Q: What is the target, and where does the binder sit on it?

A: It is a bacterial protein-glutamate methylesterase, and the site is a patch of loops and neighboring strands. The structures and outcomes discussed here are all computed predictions, and none is an experimental measurement.

Q: Here is the target sequence: MKKNPLKTLPKKSGFINTKPIYKALVIGVSAGGLKALTALIPALPKDFPLAIIIVQHRKHETDDYLVPYLNDLSEMSVTAATIGAPLVAGFVYIAPSGYHLLVERDCTFSLSIDTRVNYSIPSIDVLFDSAAICYQEQLIGLILTGANHDGSLGLKNINLYRGLSLVQQPATAEYAAMPLAAIEASQIDHIIPLNDIANFLTTLVMSR

And here is the starting design, a helical minibinder of 70 residues: MSLLEEMEELAKEIEKEVEKTGNENMAELLDGHRRMIEKYKEELKSGEPKIDREGFNNIKKMFEILKERQ

Backbone model:
């Protein structure tokens, strides 16, 4: 099995050398999310070459603890997403509660106060849709454990913009409803057991 | 010192660190921070900027984190 980047790049990314073509990973997660994020984010190396953006459905008081908790456990730097902030590789950005988080075309964040989407604010679909337009084939979308269907259409849109779609294997999810809904809504590129996701991502984006 | 002046001073500090270390993530932060400055200047002309001290303080925090982790 020989590496031939030109033959193995079905997308029109324009990158034919050995560098990774992905720039961003967006993650949607709900019920069971703290445990799932704790299994995934600390397992990523500090030189992970993507910016990571997370919508975790949660109440406001969880915001007080999620960022510092994950940051203390992780080699990557975990911080809150703020208006106008750039997306920088090596950082994990947590969407604040009470706002929809969007990625603008210049790769900066904006926040929107609007009605709930899929009974949620922040909504996973809102993040995924805006990121898909910005990053297109350079985007990886990932749905983890949760009890509703937010993120299913956004992950479908990531695929429509030639990005990569990942879903946590439902059997490994504390709440399988959200992974199952995503799988039912579109063709998912990879369905991966929770404890294998970090290694899959690292191999995919840091390949030799 | 105005917020804009503080933002421009931070850009100089980040630039010095990039020149010293060649850190690619730091260079990405510098590029992003310069775009933030330009957006802030445009917002000032419209009279109600959305970019504020919280966003600036976040860039400062990111800079210190990158310095610590390199």

Each step alters the template, meaning the best binder so far. What does the substitution N25W do?

A: Binder Asn25, in helix 2, rests against target Ala89 and hydrogen-bonds to its backbone. Tryptophan is expected to reduce affinity, so the template stays. No reliable bound pose emerges; the large ring probably cannot reproduce the small amide's backbone contact.

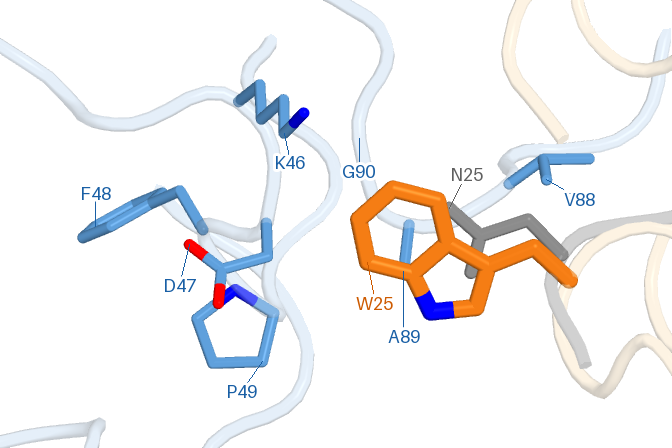
N25W near target Val88, Ala89 and Gly90, with the old side chain gray, the new one orange and target residues blue. Dashes in these pictures mark polar contacts in a single prediction; the discussion ignores those that don't recur across predictions.

Q: What about G32K, also in helix 2?

A: Binder Gly32 only grazes target Pro86. The calculation disfavors lysine and cannot place the variant with confidence. There may be too little room for a long side chain.

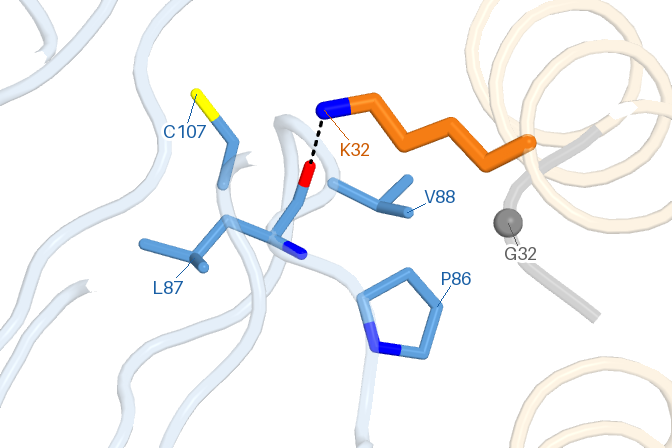
G32K beside target Pro86, Leu87, Val88 and Cys107.

Q: How does M62Q fare?

A: Binder Met62, in helix 3, lies against target Val88, Phe91 and Tyr93. Glutamine is expected to enhance affinity, and this variant becomes the template. It gives up Val88 but keeps both aromatic contacts and adds a hydrogen bond to Tyr93, which plausibly explains the gain. Elsewhere, binder Met36 now meets target Gly84 and binder Glu54 meets target Thr82, while binder Asn58 loses its hydrogen bond to that threonine.

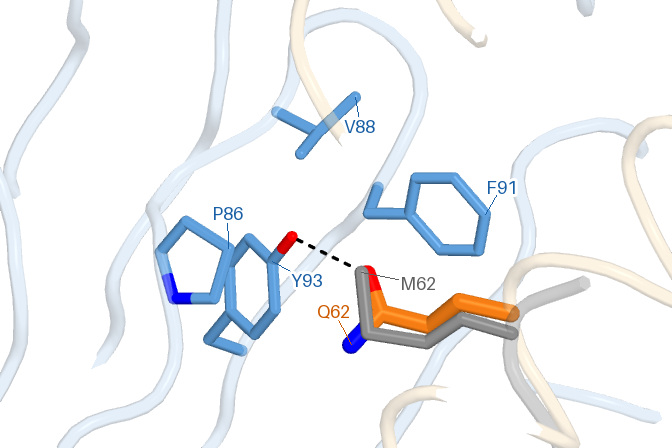
M62Q with target Val88, Phe91 and Tyr93.

Q: And Q62N at the same position?

A: Binder Gln62 touches target Phe91 and Tyr93 and hydrogen-bonds to the latter. Asparagine is strongly disfavored. Its pose is uncertain, but an amide one carbon shorter may fail to reach the tyrosine.

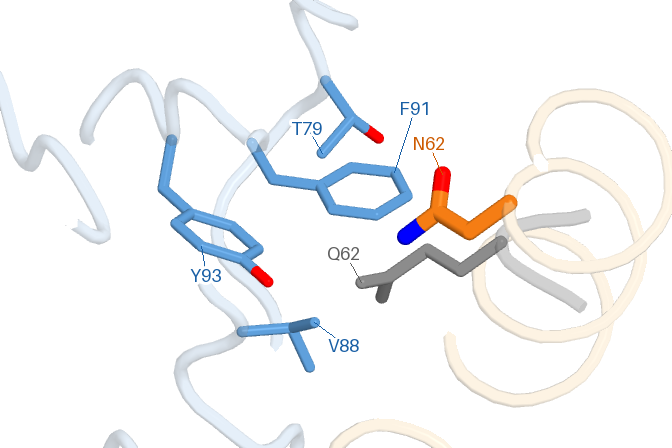
Q62N with target Thr79, Phe91 and Tyr93.

Q: What happens with Q62P?

A: This replaces the same glutamine against the target's aromatic pair, and is expected to reduce affinity greatly. No dependable complex is predicted. Proline lacks the side-chain amide and probably distorts helix 3 too.

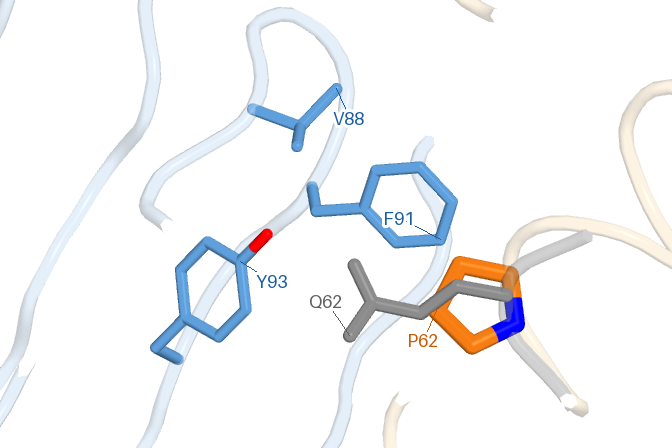
Q62P laid onto the earlier design's pose, near target Val88, Phe91 and Tyr93.

Q: What does K39Y change?

A: Binder Lys39, in helix 2, forms a salt bridge with target Asp106 and a hydrogen bond to target Thr108. The calculation heavily disfavors tyrosine and finds no convincing placement. Losing the positive charge opposite the aspartate is a likely cause.

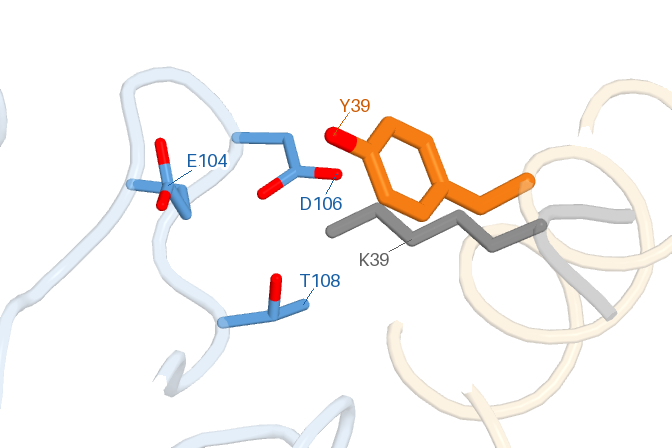
K39Y near target Glu104, Asp106 and Thr108.

Q: How about G55I?

A: Binder Gly55, in helix 3, makes only faint contact with target Thr82. Isoleucine is expected to reduce affinity sharply. The binding pose is left unresolved, perhaps because a branched side chain crowds the target loop.

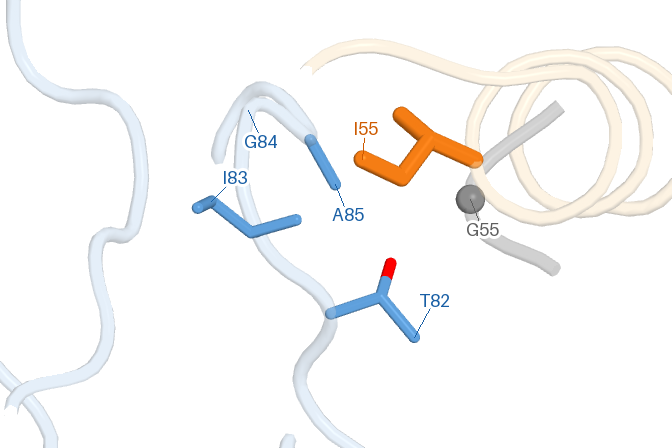
G55I beside target Thr82, Ile83, Gly84 and Ala85.

Q: What comes of making I14M and N57D together?

A: Neither binder Ile14, in helix 1, nor binder Asn57, in helix 3, touches the target consistently. The pair is favored by the calculation, and both enter the template. The new residues make no steady target contact either, and binder Glu54 leaves target Thr82. The contacts do not explain the gain, and neither substitution can be credited alone.

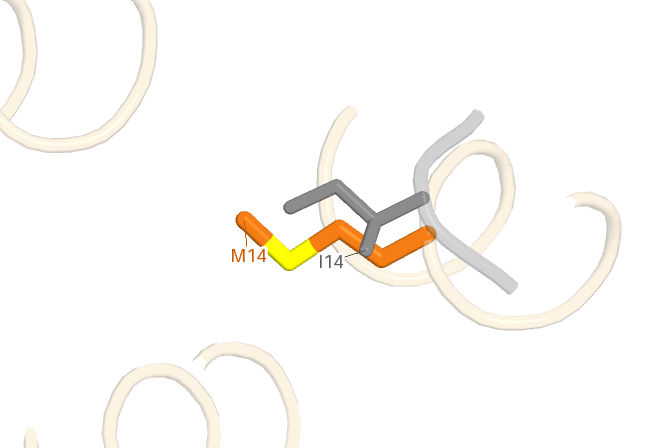
I14M, with no target residue close enough to be drawn.

Q: What does N25F do on this template?

A: Binder Asn25 still contacts target Ala89 and bonds to its backbone. Phenylalanine is strongly disfavored, with no trustworthy pose. As with tryptophan, a bulky ring seems a poor replacement for the small hydrogen-bonding group.

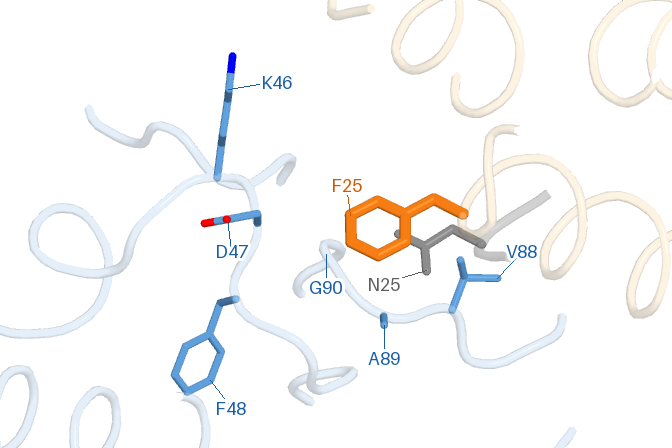
N25F near target Val88, Ala89 and Gly90.

Q: And K39T?

A: Binder Lys39 pairs with target Asp106 and bonds to target Thr108. Threonine is expected to reduce affinity by a wide margin. It holds no lasting contact with the target, presumably being too short, and like tyrosine it lacks the charge.

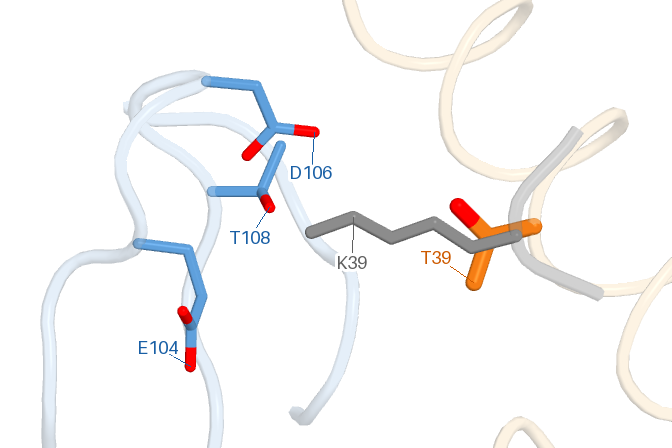
K39T near target Glu104, Asp106 and Thr108.

Q: How does Q62Y turn out?

A: Binder Gln62 sits against target Phe91 and Tyr93, with its hydrogen bond to Tyr93. The calculation strongly disfavors tyrosine and settles on no clear pose. Although tyrosine can hydrogen-bond, its rigid ring probably cannot match glutamine's fit.

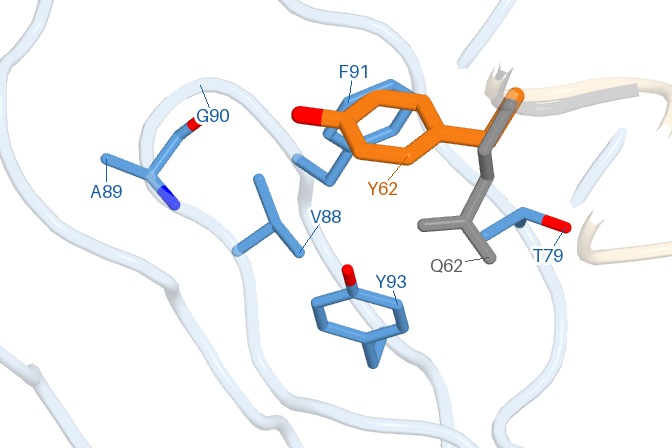
Q62Y laid onto the earlier design's pose, near target Val88, Phe91 and Tyr93.

Q: What about N58T?

A: Binder Asn58, in helix 3, hydrogen-bonds to target Thr79 and leans on target Thr82. This step is expected to reduce affinity greatly. Threonine merely brushes target Thr79, Ala80 and Thr82, and binder Gln62 loses its packing against target Tyr93. The missing hydrogen bond and looser fit may both contribute.

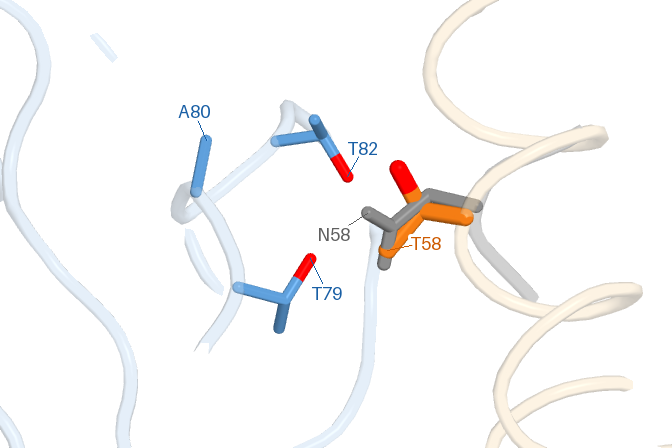
N58T with target Thr79, Ala80 and Thr82.

Q: What is the result of G55L?

A: Binder Gly55 lies just within reach of target Thr82. Leucine is heavily disfavored, and the binder cannot be placed reliably. Together with isoleucine, this suggests that the helix passes too close to the loop to carry bulk here.

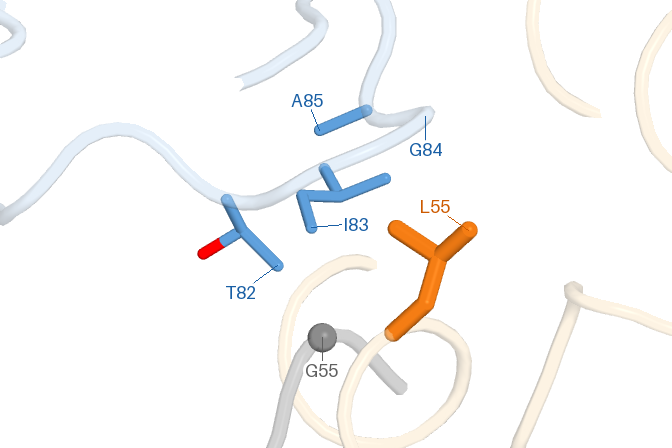
G55L beside target Thr82, Ile83, Gly84 and Ala85.

Q: And N58L?

A: This replaces the binder asparagine that bonds to target Thr79 and touches target Thr82. Leucine is expected to reduce affinity, though less severely than threonine. It nestles against both target residues, and binder Glu54 regains Thr82, but the hydrogen bond is gone. Binder Ile59, Gln62 and Ile65 also lose packing against target Ala85, Tyr93 and Ser77, respectively. Nonpolar contact apparently makes up for the amide only in part.

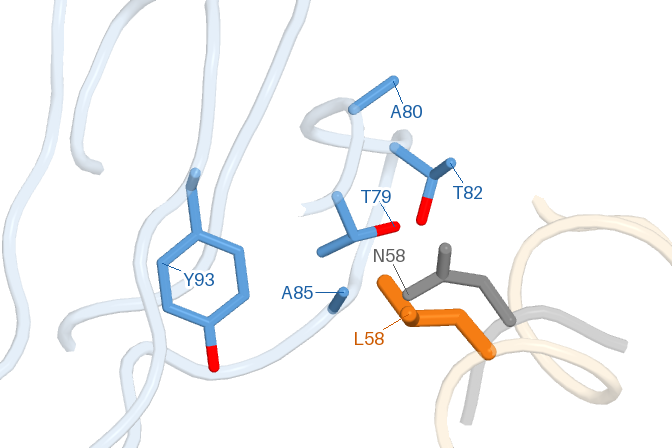
N58L with target Thr79, Thr82, Ala85 and Tyr93.

Q: What does M36F do?

A: Binder Met36, in helix 2, rests on target Gly84. The calculation favors phenylalanine, which joins the template. The ring covers both Gly84 and Ala85 of the target, plausibly because a flat face suits a loop with so little side-chain bulk. Meanwhile, binder Lys39 trades its hydrogen bond to target Thr108 for packing, and binder Ile65 leaves target Ser77.

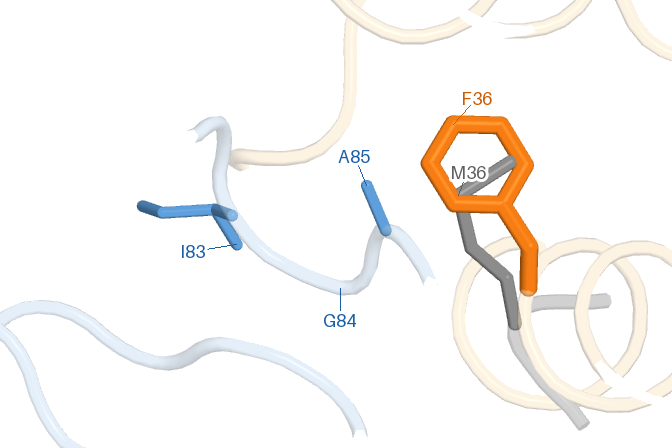
M36F beside target Ile83, Gly84 and Ala85.

Q: Which design is best overall?

A: The one carrying I14M, M36F, N57D and M62Q. The calculation favors it far above the start, and its predicted interface is confident. Its sequence is: MSLLEEMEELAKEMEKEVEKTGNENMAELLDGHRRFIEKYKEELKSGEPKIDREGFDNIKKQFEILKERQ

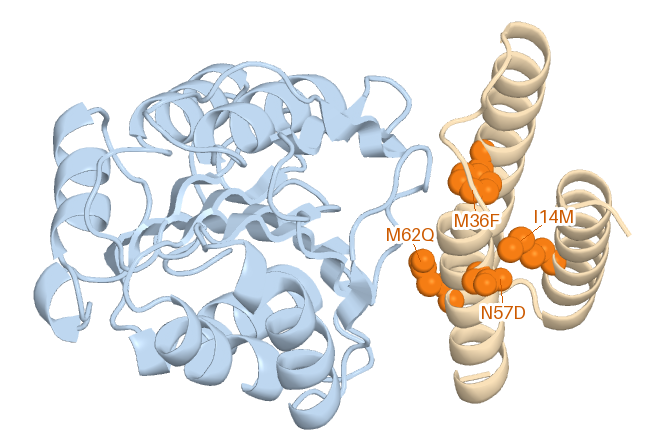
The whole final complex, with the target pale blue, the binder pale orange and side chains that differ from the start as orange spheres.

Q: What does this target want from a binder?

A: The predictions favor nonpolar packing combined with well-placed polar groups. On binder helix 3, Ile59 meets target Pro86, while Ile65 and Leu66 cover target Phe91. Glutamine is preferred at binder position 62, where it bonds to target Tyr93. Binder Arg69 reaches the backbone of target Lys46.

On helix 2, binder Glu28 and Leu29 lie against target Val88, and Glu28 bonds to the backbone of target Ala89. The predictions favor phenylalanine at binder position 36, over target Gly84 and Ala85, and a positive lysine at 39, opposite target Asp106, which binder Arg35 also contacts. The binder's loop residues Lys50 and Ile51 rest on target Ile83.

The calculation also favors keeping the binder's asparagines at 25 and 58 and its glycines at 32 and 55, although none is among the final design's main contacts. It disfavors aromatic rings at 25, lysine at 32, bulky side chains at 55, threonine or leucine at 58, uncharged replacements at 39, and asparagine, proline or tyrosine at 62.